# Fitting a minibinder to an SRPBCC family protein

This site asks a binder to cover hydrophobic side chains while also accommodating charged groups and exposed backbone, which are costly to bury without a partner. The target is an SRPBCC family protein from Actinomycetes, and the binder is a 63-residue minibinder that meets it mainly through its first helix. All structures and effects here are a model's predictions, plausible but unverified by experiment.

Target sequence: MSFFSSSSNGGPGDGGAAAGAARGEEAWDGGPVDGAEVTRTAAAPPAAVWAVLADGWLYANWVVGASRIRDVDASWPQSGARIHHSVGVWPALIDDSTRVLAAVTERELVLQARAWPAGEAVVRIVLEPESGGRTILRMTEDAAAGPGRVIPHPVRQALIVPRNRESLLRLCLLAQGRPDDLLDPARRRGELR

Starting binder: SKKKFILAIILYQVKIYYSSLINFYSLTYPNNPEVKKLLKKLVKKEKKTTKLLEKVIEELEKE

Predicted complex (target, then binder):
Amino acid sequence: MSFFSSSSNGGPGDGGAAAGAARGEEAWDGGPVDGAEVTRTAAAPPAAVWAVLADGWLYANWVVGASRIRDVDASWPQSGARIHHSVGVWPALIDDSTRVLAAVTERELVLQARAWPAGEAVVRIVLEPESGGRTILRMTEDAAAGPGRVIPHPVRQALIVPRNRESLLRLCLLAQGRPDDLLDPARRRGELR
Amino acid sequence: SKKKFILAIILYQVKIYYSSLINFYSLTYPNNPEVKKLLKKLVKKEKKTTKLLEKVIEELEKE
Repeated sequence: MSFFSSSSNGGPGDGGAAAGAARGEEAWDGGPVDGAEVTRTAAAPPAAVWAVLADGWLYANWVVGASRIRDVDASWPQSGARIHHSVGVWPALIDDSTRVLAAVTERELVLQARAWPAGEAVVRIVLEPESGGRTILRMTEDAAAGPGRVIPHPVRQALIVPRNRESLLRLCLLAQGRPDDLLDPARRRGELR
Repeated sequence: SKKKFILAIILYQVKIYYSSLINFYSLTYPNNPEVKKLLKKLVKKEKKTTKLLEKVIEELEKE
């Protein structure tokens, strides 16, 4: 596992030679992410879905491939805020960060997700209210920088889509209020059922 | 080679996917017999993927 052993990611968030900052920092131009859209309907209103997204400590509970959350910026999920987490599995568990590129409360979250050694991706999650107190979630992702870009687009989408389908399932389960200790305490529990 | 390097990245991503599913479903549904069947399949796939990844990495290191 020479690609993953003892790699130091302790400094990449500050503009070092990390994959995101030096090259491809214009990874998202404000438009749609070039990827297959994954869709799932949550039996919860947009406020409940947003409560999960806005709690950066829950990131590893729904994002497939994310693990230990080490720290969350107080401003999360405002643009520029970061979560500091670990990515991968032993023995190639790597510390990195994920940054908010854009946030529109209860409507949209765009992330620069860091997943060394594959590099970084742009992830876009759109929330659309639906009748009956439900939310349609739409998620797109593609590699934006680093070695993951050398994988042909159809192949990397075939890897991304199943992962994101599972992530949306987990996000929906959390937003639907199960278990109660996973929801933001500032949100009214039970009223979103 | 570049093809082997790309293959190693793909296999690592597949390994992460299976490992995440195994961890989530074993903790969330510990007593569900259908989940136990799924976990057996996932563990086999994760082990096979890990062995392939190790082989590809060894071949890259010899180059």

Each trial is compared with the baseline, the best design so far.

## 1. Q13→M

Is Q13→M worth making in the binder? Probably not; binding is predicted to fall sharply. Q13, in the first helix, only brushes target A118, L159 and R163, yet with methionine the binder cannot be placed reliably. A polar amide may suit the nearby arginine better. The starting design remains the baseline.

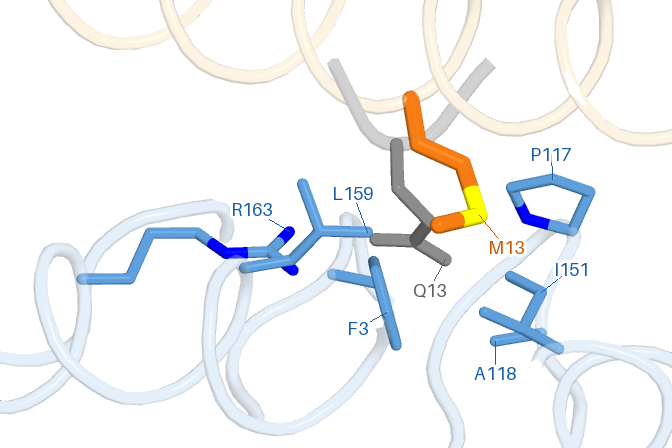
Q13→M near target F3, P117, A118, I151, L159 and R163, with the old side chain gray, the new one orange and target residues blue. In every panel, a dashed line is a polar contact in that particular model; only those that persist from model to model count as bonds in the text.

## 2. S20→D

Does the S20→D variant gain or lose affinity? It is predicted to gain. In the first helix, S20 hydrogen-bonds to target R170. Aspartate forms a salt bridge with that arginine, rests against target V64 and hydrogen-bonds to the backbone of target G65. Its carboxylate probably helps by satisfying both a positive charge and a loop's backbone. Binder Q13 also gains a hydrogen bond to target R163, and binder Y25 packs against target E166. D20 is carried forward.

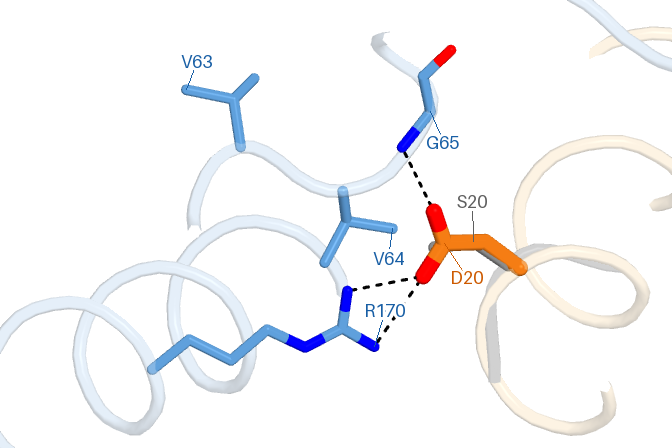
S20→D beside target V63, V64, G65 and R170.

## 3. I16→T + S19→T

Is I16→T + S19→T predicted to improve on the baseline? No, the two are roughly equal. In the first helix, T16 keeps isoleucine's contact with target G88 but loses target G65, while T19 settles against target V89, which serine only grazes. Binder Y12 gains contact with target G88, and binder L21 leaves target E166. These exchanges may cancel, and neither mutation is kept.

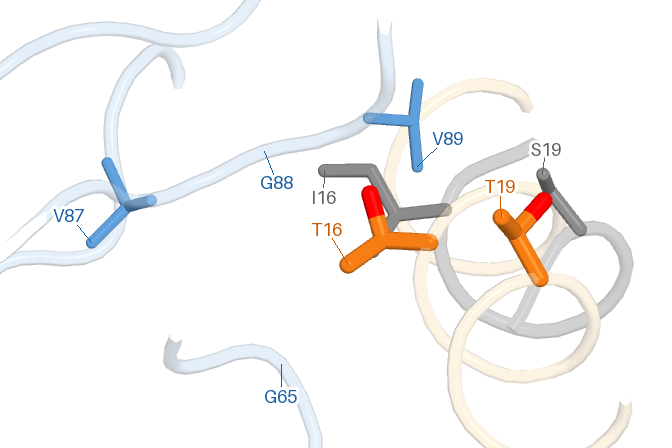
I16→T + S19→T with target G65, V87, G88 and V89.

## 4. K15→Q + D20→S

How does K15→Q + D20→S change binding? It erodes predicted binding. Serine still hydrogen-bonds to target R170 but gives up the salt bridge and the contacts with target V64 and G65. Q15 loses lysine's faint touch on target V89, the binder shifts, and its Q13 no longer bonds to target R163. Trial 2 makes the loss of aspartate a likely cause, though Q15 may contribute. The baseline stands.

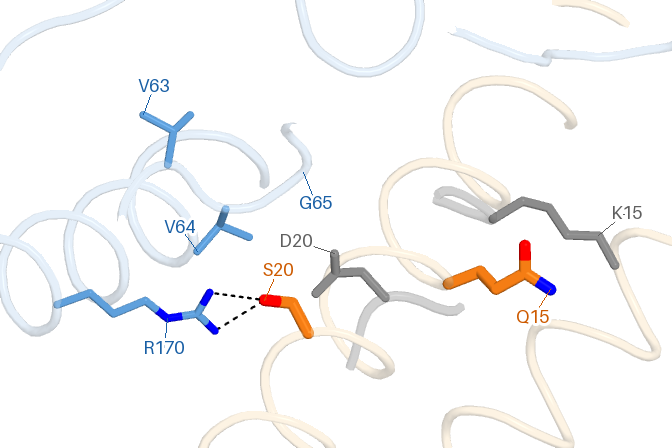
K15→Q + D20→S with target V63, V64, G65 and R170.

## 5. K15→P

Is binding increased, decreased or unchanged by K15→P? Decreased, in the model. The light contact with target V89 disappears, as does the hydrogen bond from binder Q13 to target R163. Proline lacks the backbone NH that helices rely on, so it may distort the main binding helix. Lysine stays.

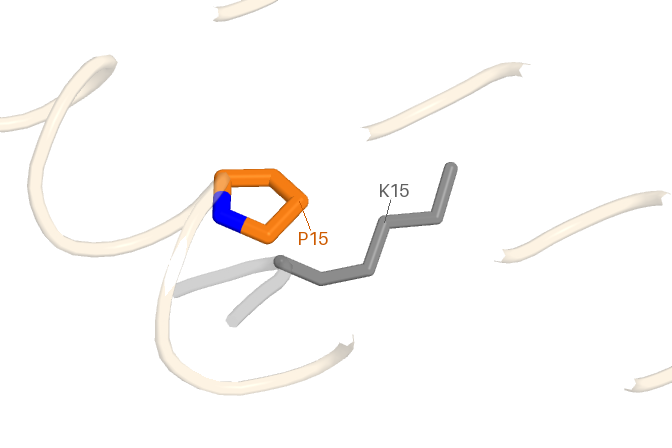
K15→P, with no target residue close enough to draw.

## 6. I10→L + L52→K

Will I10→L + L52→K let the binder engage the target more strongly? Yes, stronger binding is predicted. L10 keeps isoleucine's contacts with target I151 and L159 and also reaches V155, covering more of a hydrophobic patch. Position 52, in the binder's second helix, has no lasting target contact either way. Binder I9 gains target A118, while binder F5 leaves target P147 and binder Q13 loses its bond to target R163. Either mutation could be responsible, and both join the baseline.

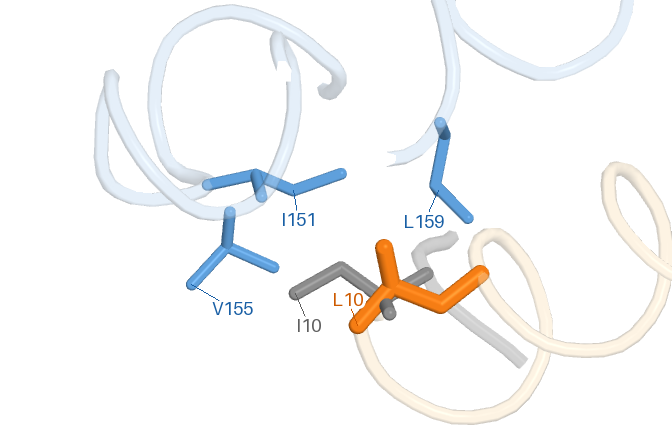
I10→L against target I151, V155 and L159.

## 7. L27→F + N31→V

Is L27→F + N31→V worth a try? Probably not; a large fall in binding is predicted. Neither position 27, in the first helix, nor position 31, in the following loop, steadily touches the target before or after. Binder F5 even regains target P147, so the contacts do not explain the loss. Both mutations are dropped.

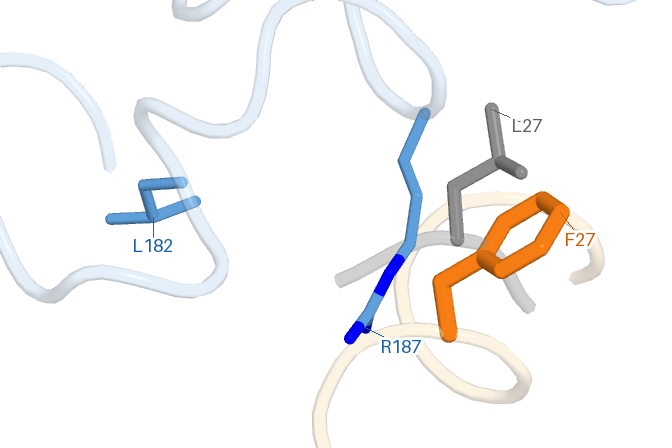
L27→F with target L182 and R187.

## 8. K15→R + L53→I

Does K15→R + L53→I gain or lose affinity? It loses a great deal of predicted affinity. L53, in the second helix, lies against target W90, and isoleucine loses that contact. R15 loses lysine's slight touch on target V89, and the binder moves. Isoleucine branches closer to the backbone and may fit the tryptophan less well, but the two effects cannot be separated. The baseline is unchanged.

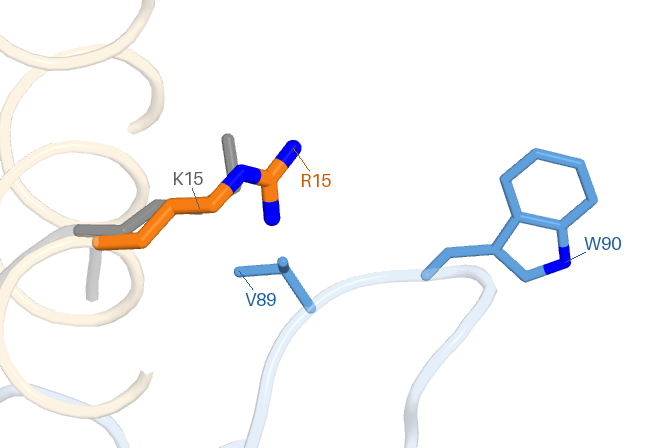
K15→R near target V89 and W90.

## 9. L21→W + L27→V

Would L21→W + L27→V be an improvement on the baseline? No, it is predicted to be a long step backward. W21 meets target E166 as leucine does, and position 27 stays out of steady contact. Binder I9 trades target A118 for I151, binder Y12 gains packing and a backbone hydrogen bond at target A92, and binder Y17 loses target P162. Tryptophan's bulk or valine's weak preference for helices might unsettle the first helix. Neither is kept.

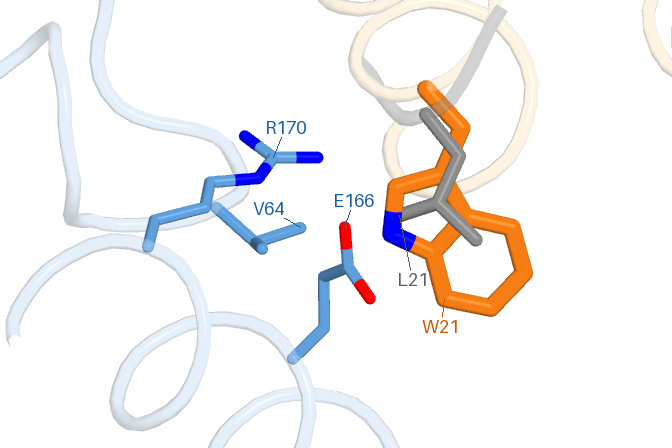
L21→W beside target V64, E166 and R170.

## 10. I6→V + I9→W

What does I6→V + I9→W do to binding? It is predicted to weaken it severely. Early in the first helix, the shorter V6 keeps target I151 but loses V150. I9 touches target A118 and P147, whereas W9 touches target P117, A118 and I151, and binder Y12 loses target P117. Valine may underfill its space while tryptophan crowds a neighbour. Both isoleucines stay.

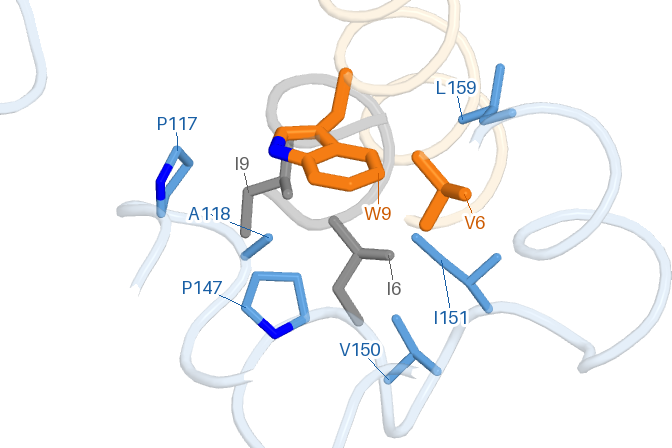
I6→V + I9→W with target P117, A118, P147, V150, I151 and L159.

## 11. Y12→F + F24→L

Does Y12→F + F24→L leave binding increased, decreased or unchanged? Greatly decreased, by prediction, with no dependable bound arrangement. In the baseline, Y12 hydrogen-bonds to the backbone of target V89 and lies against target W90, W116 and P117, while F24 rests on target R170. The mutations remove a hydroxyl and an aromatic ring suited to arginine. Either loss could matter, and the baseline stands.

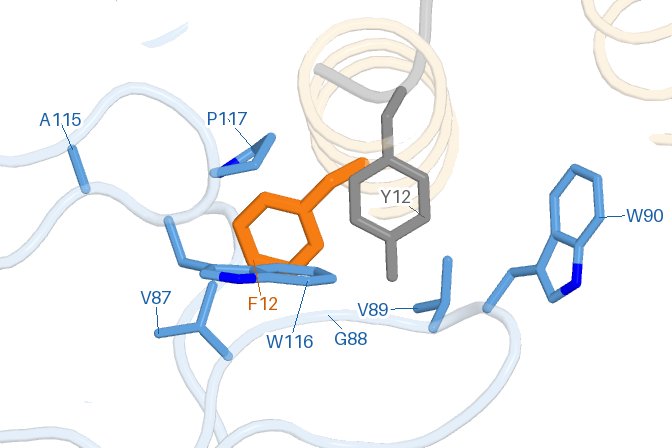
Y12→F, laid onto the earlier design's pose, with target residues including V89, W90, W116 and P117.

## 12. Q13→M

Will Q13→M make the current baseline bind more strongly? No, weaker binding is expected. Glutamine lightly touches target P117, A118, I151, L159 and R163. Methionine packs against target L159, but the binder shifts, its I9 leaving target A118 and its Y29 reaching target L183. Having lost in two backgrounds, methionine seems less suited to this partly polar spot. Q13 stays.

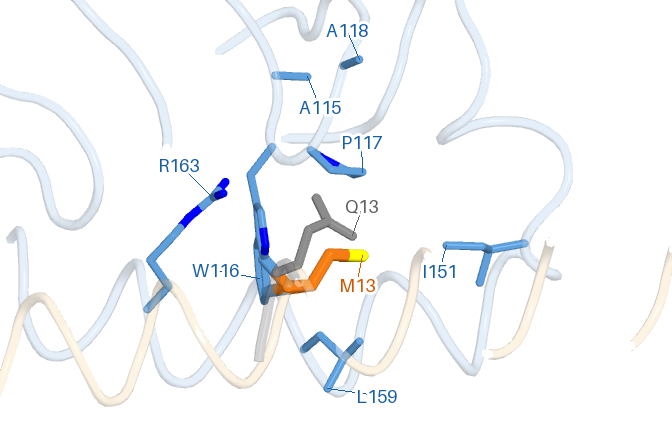
Q13→M among target A115, W116, P117, A118, I151, L159 and R163.

## 13. D20→N

Is D20→N worthwhile? Probably not; predicted binding drops steeply, and the model finds no reliable placement. Asparagine is close to aspartate in shape but is neutral, so it cannot form the salt bridge with target R170. Together with the serine comparison, this suggests that the negative charge matters. D20 is retained.

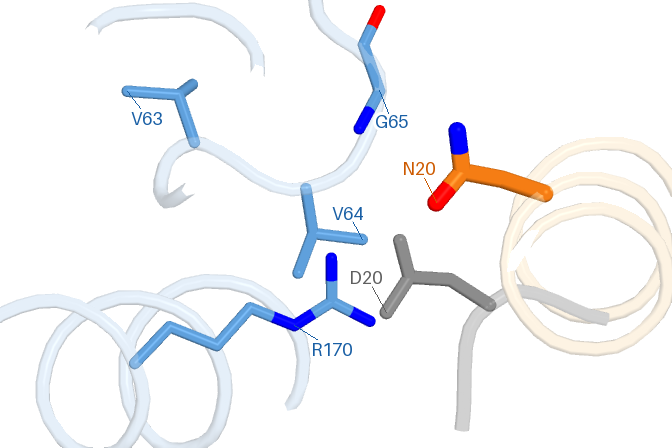
D20→N beside target V63, V64, G65 and R170.

## 14. Y12→Q + S19→G

Does the Y12→Q + S19→G variant gain or lose affinity? It is computed to lose affinity. Q12 keeps target P117 but gives up target W90, W116 and the bond to the V89 backbone, and the binder repositions. Position 19 has no stable contact either way, although glycine can loosen a helix. Either change may contribute, and neither is kept.

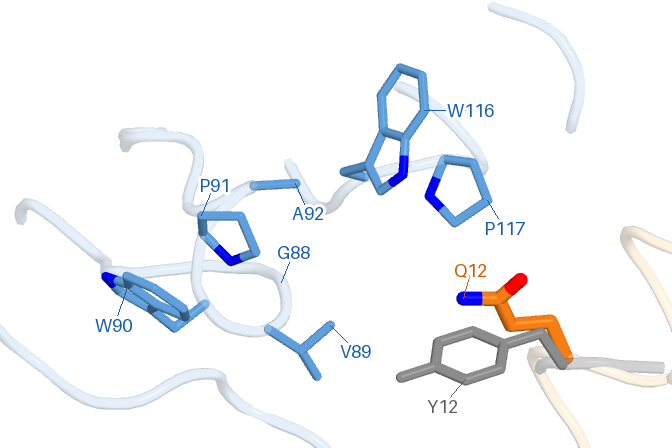
Y12→Q with target residues including V89, W90, W116 and P117.

## 15. L10→I + Y12→E

Is L10→I + Y12→E predicted to improve on the baseline? Yes, it is an improvement. I10 keeps target I151 and L159 but loses V155. E12 retains only target P117 among tyrosine's partners, the binder shifts, and its I9 leaves target A118. These losses do not explain the gain, and neither mutation is tested alone. Both are carried forward.

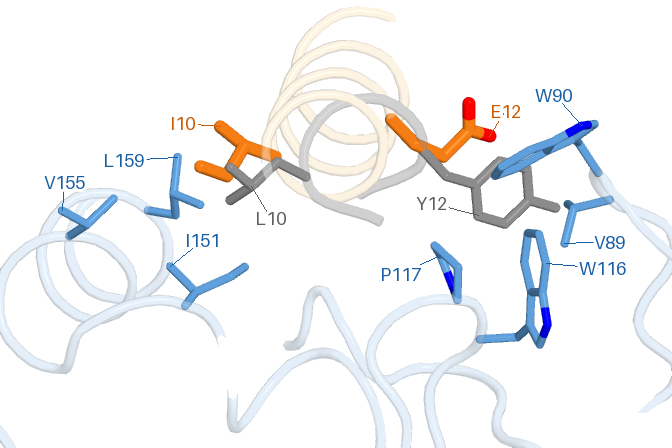
L10→I + Y12→E with target V89, W90, W116, P117, I151, V155 and L159.

## What does this target want from a binder?

The best design comes from trial 15. It differs from the start by Y12→E + S20→D + L52→K and is predicted to bind far better, with a confidently modelled interface.

Final binder: SKKKFILAIILEQVKIYYSDLINFYSLTYPNNPEVKKLLKKLVKKEKKTTKKLEKVIEELEKE

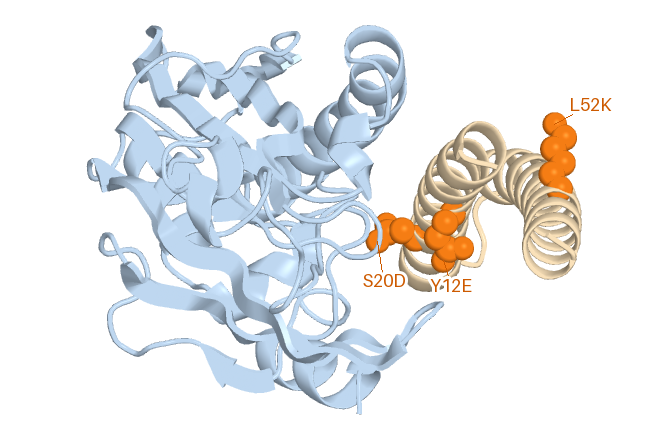
The final complex, with the target pale blue, the binder pale orange and side chains that differ from the start as orange spheres.

The predictions most clearly favor aspartate at binder position 20, pairing with target R170 and the G65 backbone; neutral serine and asparagine fare worse. They also favor aliphatic side chains at binder positions 6, 9 and 10, over target P147, V150, I151 and L159. Both isoleucine and leucine appear at position 10 in improved designs.

Aromatic residues complete the modelled face: binder Y17 lies on target P162 and R163, binder F24 on target R170, and binder Y25 hydrogen-bonds to target E166. From the second helix, binder I57 meets target W90. Glutamine is favored over methionine at binder position 13. Position 12 accepts glutamate alongside I10, so a ring there is not essential.

The predictions argue against proline at binder position 15. They also disfavor the pairs of mutations that put tryptophan at position 9 or 21, glycine at 19, leucine at 24 or isoleucine at 53, or that replace L27, although the partner mutation may account for the loss in each case.